The target is the phage head-tail adaptor from Hyphomicrobiales.

Target sequence, possibly a single domain: MRGAVPPVGTLRDRVQLQRRDMALMPDGGHETLFLPITSVWARVRSRSARIMREGDGRAATSTHAVVLRFRKDLKPGDRIVYRGRALEIVEAEDLNGRRAYLSCLCAETAMVG

Starting nanobody binder, numbered sequentially along the chain: EVQVVESGGGLVQPGGSLRLSCAASGFTVPFSELAVGWYRQAPGNQHERVAIIFKHGITVYPDSVKGRFTISRDNAKNTGYLQMNSLKSEDTAVYYCATIELENHIIKGVYWGQGTQVTVSS

The two are predicted to dock like this:
Amino acid sequence: MRGAVPPVGTLRDRVQLQRRDMALMPDGGHETLFLPITSVWARVRSRSARIMREGDGRAATSTHAVVLRFRKDLKPGDRIVYRGRALEIVEAEDLNGRRAYLSCLCAETAMVG
Amino acid sequence: EVQVVESGGGLVQPGGSLRLSCAASGFTVPFSELAVGWYRQAPGNQHERVAIIFKHGITVYPDSVKGRFTISRDNAKNTGYLQMNSLKSEDTAVYYCATIELENHIIKGVYWGQGTQVTVSS
């Protein structure tokens, strides 16, 4: 189903990869921090947006399929930044098991009017 | 012994500017290998990150300060800076510098300064 390998040269979107980690705050709490890893070429395709209530406002959640060259160091919770937009990795999968491409299903949540 | 010391706080009118400094010493790694972050805390609130700069010069700001605050560093002086422009009353807080030691993109330690007060008032 989602096993198609992108044609050569279709990785034309520049993205920044970020690792999620936790910083210990002085009061004993934790803050999530996204640590830059590197920038790579990828193929970004937006899939859909859903609108749901978030507190007193409304939020839109978009899903994005992001394909890049295979790597082992990305996991759920890490982020892909594309044109200033933070796309949270929900799932990362070795496309067709060939260790050539990594397929990332990503979510982006934004508040709307 | 690791030391992180902030300076440059004070009282300023709305629309004014301040530049905070963060002097770091006592690390076993060069300052250039650290990430430097600025956090603030107003009474009754949690700490909020207002800027961070990574060793390759990548900077991140929340929307609340983007365009008004600029983080920078001078690695030769082991010093980070936060330039705060167009200050608003809601920027009133204690500002803390954090130096963040990283290894292979994993946080190894976070070292905090004592804080410097910024008060924005008419």

All structures and binding effects here were computed, and only experiments could confirm them.

The first mutant combined Leu102→Tyr and Ile107→Met in the binder's CDR3 loop. Leu102 had rested on target Leu35, while Ile107 had lain against target Asp21, Ala23, Leu33 and Leu35 and hydrogen-bonded through its backbone to Asp21. The model suggested that the pair left affinity far lower than before. No reliable binding pose emerged. The longer side chains may have fitted poorly around target Leu35, and the starting design remained the parent sequence, the one to beat.

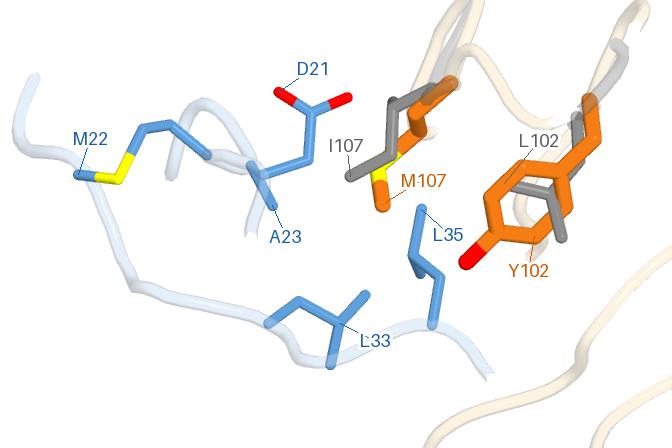
Binder Leu102→Tyr and Ile107→Met, overlaid on the parent pose, with old side chains gray, new ones orange, and target Asp21, Ala23, Leu33 and Leu35 blue. Dashes in these pictures mark polar contacts in a single prediction; the description keeps to bonds found in a majority of the models.

Ile52→Val in CDR2 came with Asn104→Gln in CDR3. Binder Ile52 had packed against target Leu33, whereas Asn104 had only grazed target Arg19. Adding these substitutions was expected to make binding weaker. The mutant could not be placed with confidence, but valine is one carbon smaller than isoleucine and may have covered target Leu33 less well.

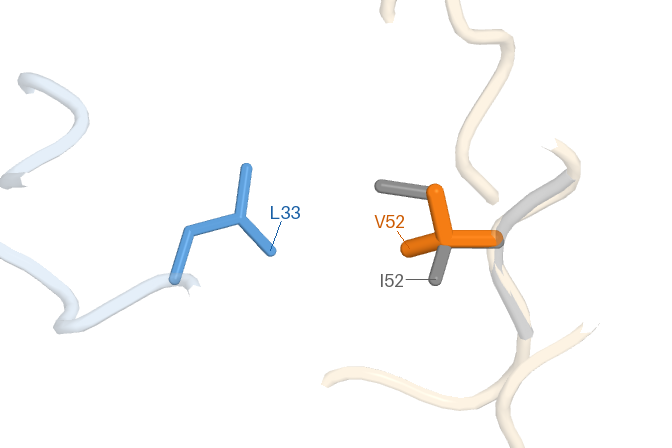
Binder Ile52→Val, overlaid on the parent pose beside target Leu33.

Ile100→Asn was paired with Ile107→Met, changing a CDR3 residue that had brushed target Leu33 and the one that had spanned target Asp21, Ala23, Leu33 and Leu35. The predicted result was a steep decline in affinity from the parent sequence. The new contacts were uncertain. Met107 had now appeared in two large losses, which cast suspicion on it, although a polar asparagine near a target leucine could also have been costly.

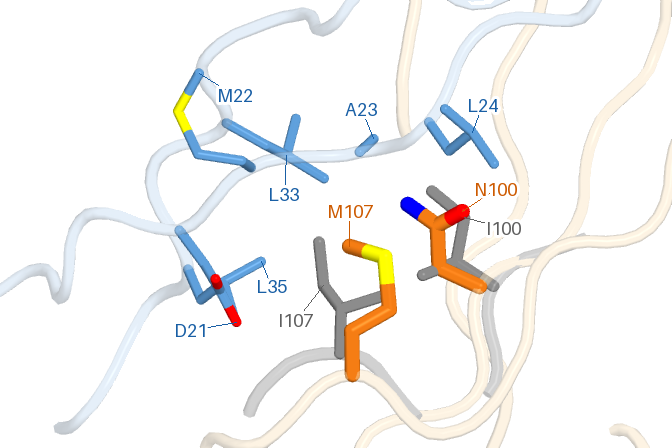
Binder Ile100→Asn and Ile107→Met on the parent pose, with target Asp21, Ala23, Leu33 and Leu35.

Ile100→Phe and Ile106→Arg altered two peripheral CDR3 residues, the first lightly touching target Leu33 and the second target Asp21 and Leu35. The prediction for this mutant was reduced binding. With no dependable pose, any crowding by the ring could not be separated from the effect of the new charge.

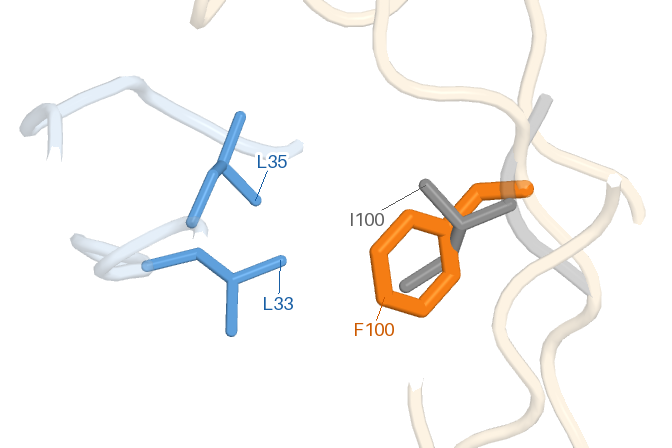
Binder Ile100→Phe on the parent pose, near target Leu33 and Leu35.

Phe54→Trp was tried with Ile107→Thr. In CDR2, Phe54 had covered target Leu35 and Pro36, adjoining the patch under binder Ile107. Seemingly, the mutant's computed affinity was far below that of the parent sequence. Its placement was unresolved. Threonine keeps isoleucine's branching but is smaller and polar, so it plausibly made a poor partner for target Ala23, Leu33 and Leu35.

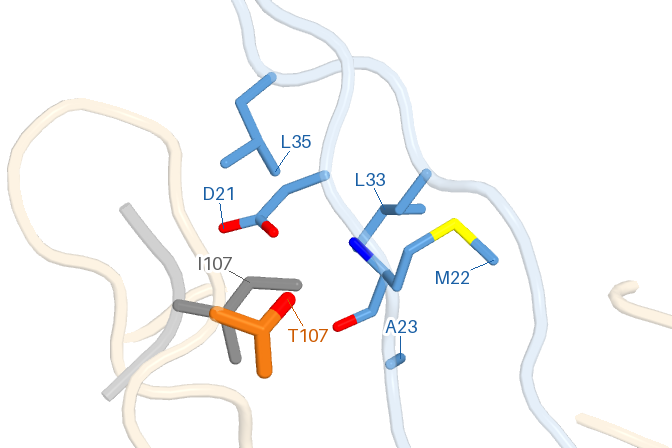
Binder Ile107→Thr on the parent pose, among target Asp21, Ala23, Leu33 and Leu35.

Glu101→Asp and His105→Tyr both fell in CDR3. Glu101 had made no lasting contact, while His105 had leaned on target Ile37 and hydrogen-bonded to the backbone of target Pro36. The model suggested that these substitutions lowered affinity. It offered no trustworthy pose, so a bulky tyrosine at the contact and an altered loop shape both remained possible causes.

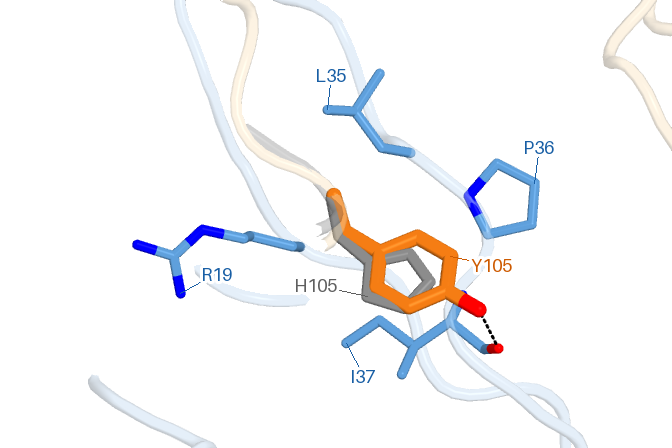
Binder His105→Tyr with target Arg19, Leu35, Pro36 and Ile37.

Ile52→Val and Ile58→Ala shortened two CDR2 side chains, which had sat against target Leu33 and Pro36 respectively. Together they were expected to make binding much weaker. No clear binding arrangement was found. The loss exceeded that of the earlier Val52 mutant, perhaps because alanine was too short to reach target Pro36 and two neighboring contacts suffered at once.

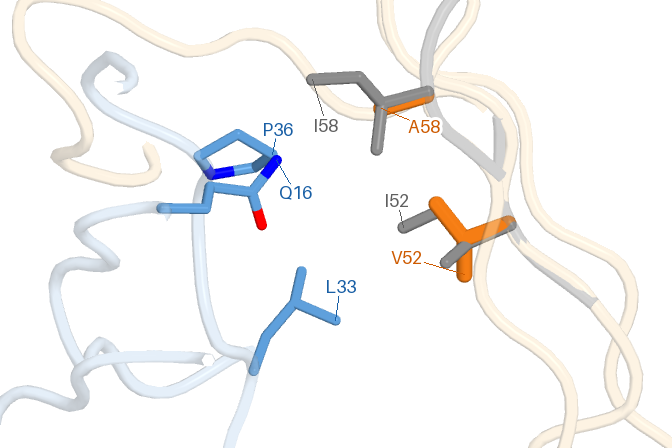
Binder Ile52→Val and Ile58→Ala on the parent pose, with target Gln16, Leu33 and Pro36.

Ile58→Phe and Ile107→Trp introduced aromatic rings where the binder had met target Pro36 and the patch around target Ala23, Leu33 and Leu35. Predicted affinity showed a large decline from the parent sequence. The contacts could not be assigned reliably. Tryptophan is amply hydrophobic, so shape may have mattered at position 107 as well, though Phe58 could have shared the blame.

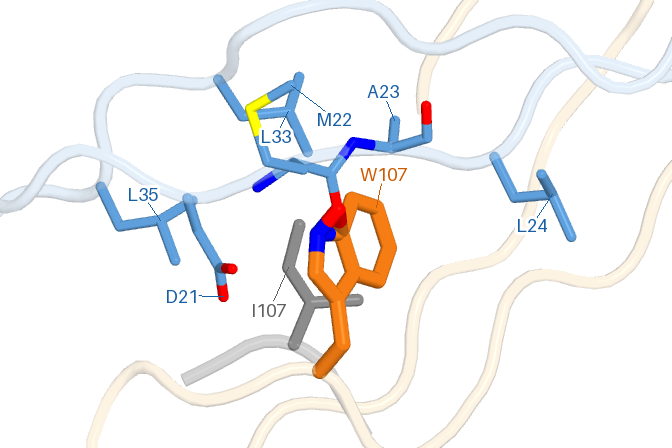
Binder Ile107→Trp with target Asp21, Ala23, Leu33 and Leu35.

His105→Lys and Ile107→His changed the CDR3 residues that had engaged target Pro36 and Ile37 and the patch beside target Asp21. The prediction here was sharply reduced binding. The pose was again in doubt. A polar imidazole probably suited the target's leucines poorly, and every mutant lacking Ile107 had so far fared badly, although each carried a second substitution.

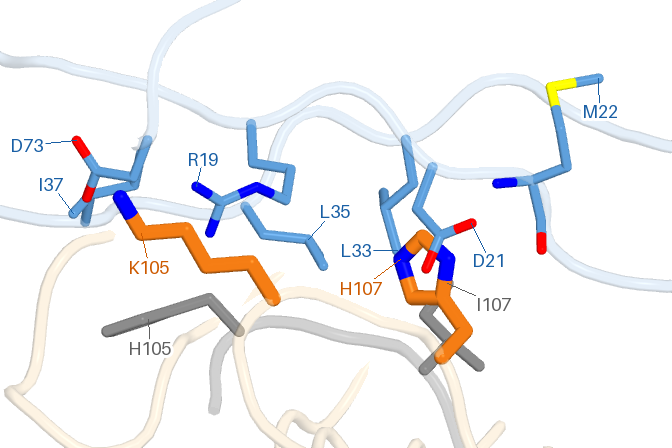
Binder His105→Lys and Ile107→His on the parent pose, with target Arg19, Asp21, Leu33, Leu35 and Ile37.

Phe54→Pro accompanied Asn104→Arg. The binder's phenyl ring had lain over target Leu35 and Pro36, and its asparagine had skimmed target Arg19. Compared with the parent sequence, the mutant appeared to have much lower modelled affinity. No convincing complex emerged. Proline removed the ring and restricts the backbone, so it may have both uncovered the target surface and distorted CDR2.

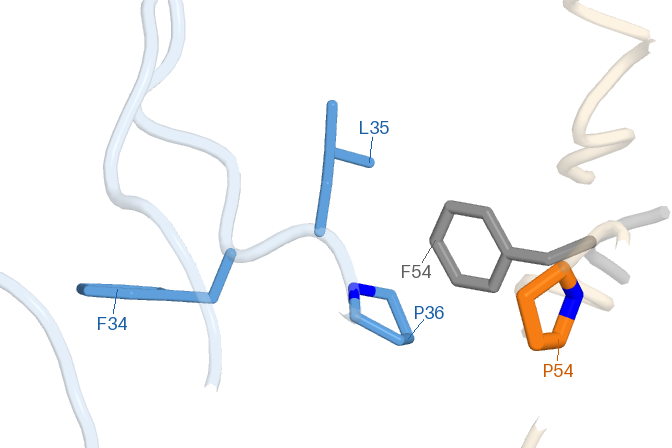
Binder Phe54→Pro beside target Phe34, Leu35 and Pro36.

Phe54→Trp and Ile58→Asp changed two CDR2 residues that had shared target Pro36, with Phe54 also touching target Leu35. The model suggested that the pair left affinity higher than before. Trp54 kept both contacts and reached target Leu33, while Asp58 stayed against Pro36 and hydrogen-bonded to target Gln16. Either the broader ring or the pairing of a carboxylate with the glutamine amide could have helped. Both substitutions entered the parent sequence.

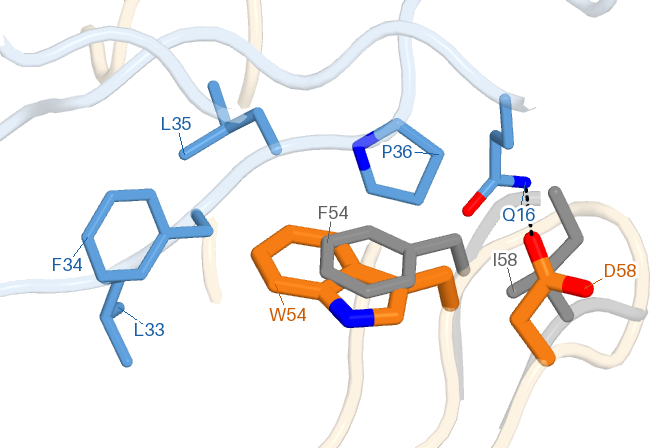
Binder Phe54→Trp and Ile58→Asp with target Gln16, Leu33, Leu35 and Pro36.

On this background, Ile52→Leu and Asn104→Arg replaced the binder residues that had pressed on target Leu33 and grazed target Arg19. Adding them was expected to weaken binding. Leu52 now only brushed Leu33, and Arg104 found no stable partner. Leucine and isoleucine are isomers, so the poorer packing suggested that the position of the branch mattered.

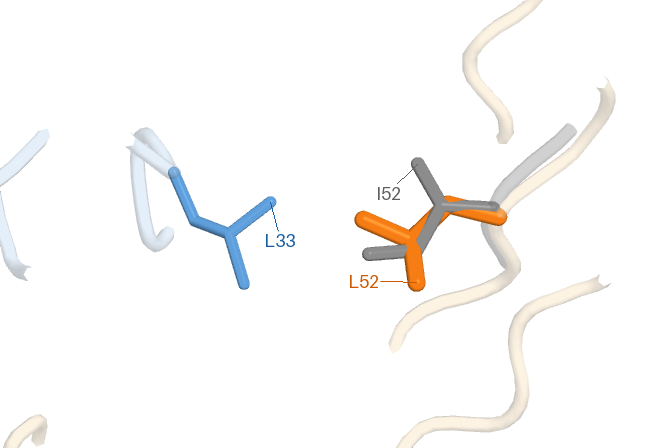
Binder Ile52→Leu next to target Leu33.

Ile52→Asp and Leu102→Asp placed carboxylates where the binder had packed against target Leu33 and Leu35. The computed result was a large drop in affinity from the parent sequence. Asp52 made no steady contact, Asp102 scarcely reached Leu35, and the binder shifted. Its framework Arg49 lost target Leu33 and a salt bridge to target Glu31, moving against target Gly113 and near the like-charged Arg79. Binder His47 left target Pro26, although binder Tyr39 picked up Leu33. The cost of burying charges against leucines probably drove the rearrangement.

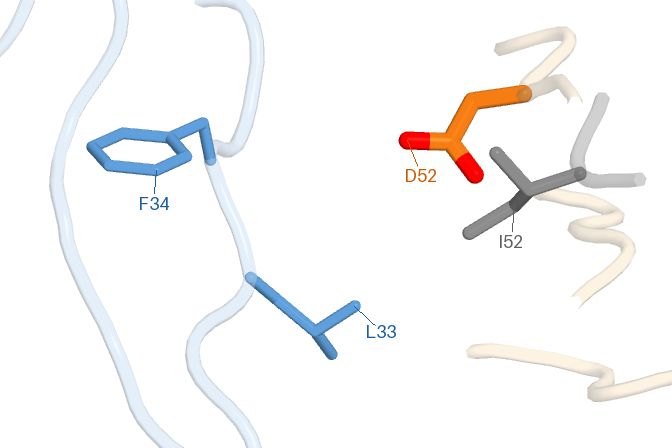
Binder Ile52→Asp with target Leu33 and Phe34.

Trp54→Val was combined with His105→Tyr. In the parent sequence, Trp54 had covered target Leu33, Leu35 and Pro36, and His105 had touched target Ile37. The prediction was greatly reduced binding. The geometry was uncertain, but valine probably could not replace the ring's broad surface, and Tyr105 had already featured in one loss.

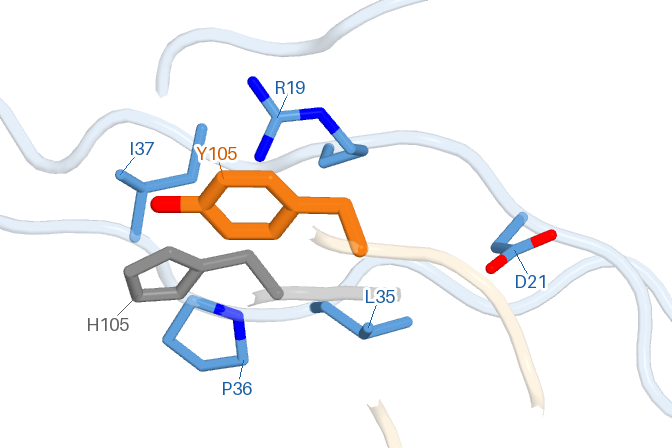
Binder His105→Tyr on the parent pose, near target Leu35, Pro36 and Ile37.

Trp54→Phe and His56→Asn restored the original CDR2 ring, in place of one spanning target Leu33, Leu35 and Pro36, and changed a neighbor that had lacked a steady contact. Seemingly, the mutant's predicted affinity exceeded that of the parent sequence. Phe54 held Leu35 and Pro36 but not Leu33, Asn56 settled against Pro36, and binder Ile107 lost its contact with Leu35. The new Asn56 packing may have outweighed these losses, though neither substitution was tested alone. This mutant, still carrying Asp58, became the parent sequence.

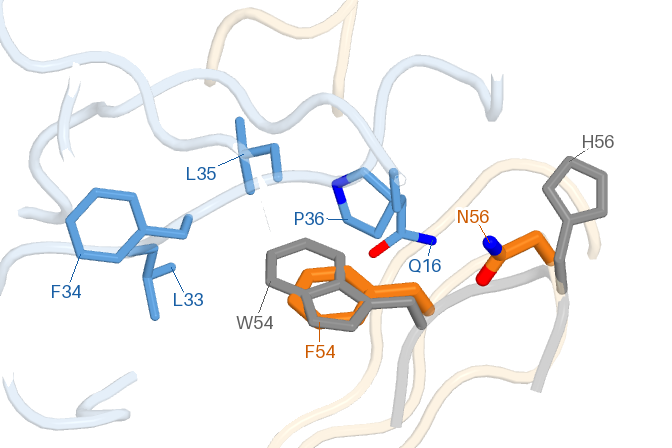
Binder Trp54→Phe and His56→Asn with target Gln16, Leu33, Leu35 and Pro36.

Phe54→Thr and Val60→Tyr exchanged the binder's ring over target Leu35 and Pro36 and enlarged a residue that had just reached target Gly113. The model suggested that they left affinity far lower. No pose was secure. Tyr60 may have caused crowding, but threonine joined proline and valine as nonaromatic residues at position 54 that accompanied large losses.

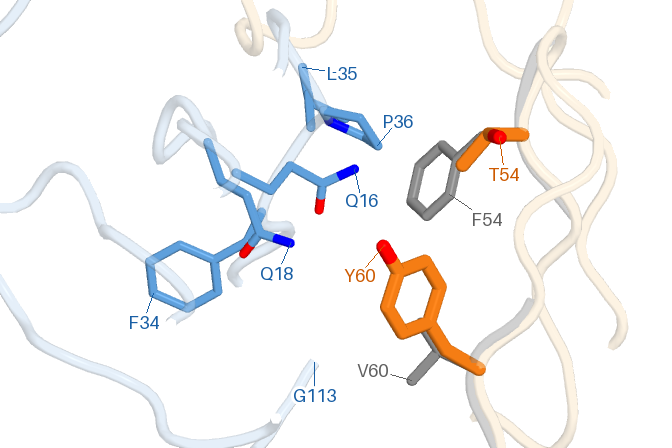
Binder Phe54→Thr and Val60→Tyr on the parent pose, with target Leu35, Pro36 and Gly113.

His105→Asn and Ile106→Arg changed adjacent CDR3 residues. His105 had touched target Ile37 and hydrogen-bonded to the Pro36 backbone, while Ile106 had made only glancing contact with target Arg19, Asp21 and Leu35. Adding the pair was expected to make binding tighter. Asn105 kept Ile37 but gave up the hydrogen bond. Arg106 formed a salt bridge with target Asp21, hydrogen-bonded to the backbone of target Arg20 and lay along Arg19, and binder Ile107 regained target Leu33 and Leu35. These gains presumably offset the nearby positive charges of target Arg19 and Lys75. Arg106 had earlier been part of a loss alongside Phe100, so its company evidently mattered. Asn105 and Arg106 were both kept.

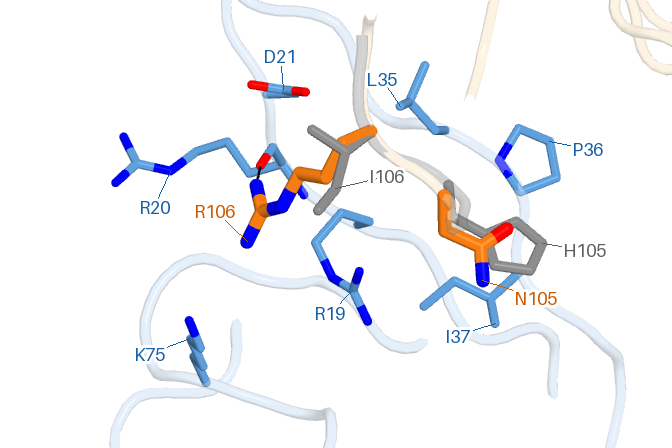
Binder His105→Asn and Ile106→Arg with target Arg19, Arg20, Asp21, Ile37 and Lys75.

That mutant ranked best in the series, with a confidently modelled interface and far better predicted binding than the start. It differed from the starting binder by His56→Asn, Ile58→Asp, His105→Asn and Ile106→Arg.

Final binder sequence: EVQVVESGGGLVQPGGSLRLSCAASGFTVPFSELAVGWYRQAPGNQHERVAIIFKNGDTVYPDSVKGRFTISRDNAKNTGYLQMNSLKSEDTAVYYCATIELENNRIKGVYWGQGTQVTVSS

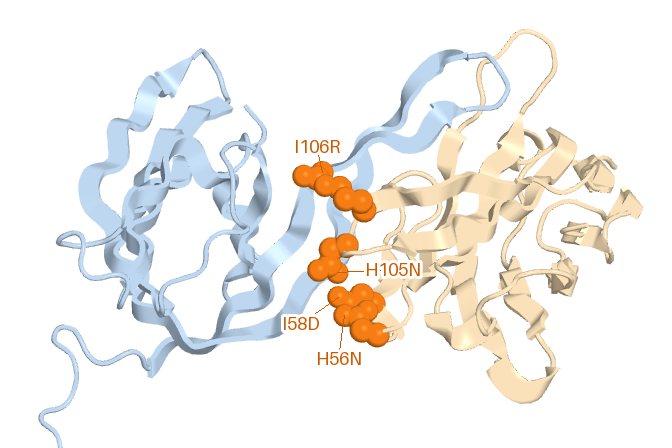
The whole final complex, with the target pale blue, the binder pale orange and side chains that differ from the start as orange spheres.

Overall, the predictions favored a binder that covered the target's hydrophobic strand surface at Ala23, Leu33, Leu35 and Pro36 with closely fitting side chains. That meant isoleucine at binder positions 52 and 107, an aromatic ring at 54 and leucine at 102, supported by Val110. The binder's framework residues Tyr39, His47 and Trp112 gathered around target Met25, and its Arg49 paired with target Glu31, though none of these four was varied.

Around that core, the predictions favored polar binder residues with specific target partners: Asp58 with Gln16, Arg106 with Asp21 and the Arg20 backbone, and the compact Asn56 and Asn105 against Pro36 and Ile37. They disfavored mutants that replaced binder Ile107, shortened or reshaped Ile52, removed the ring at 54, put tyrosine at 105, or set charges against the target's leucines. Because substitutions always came in pairs, these preferences were best supported where several different mutants agreed.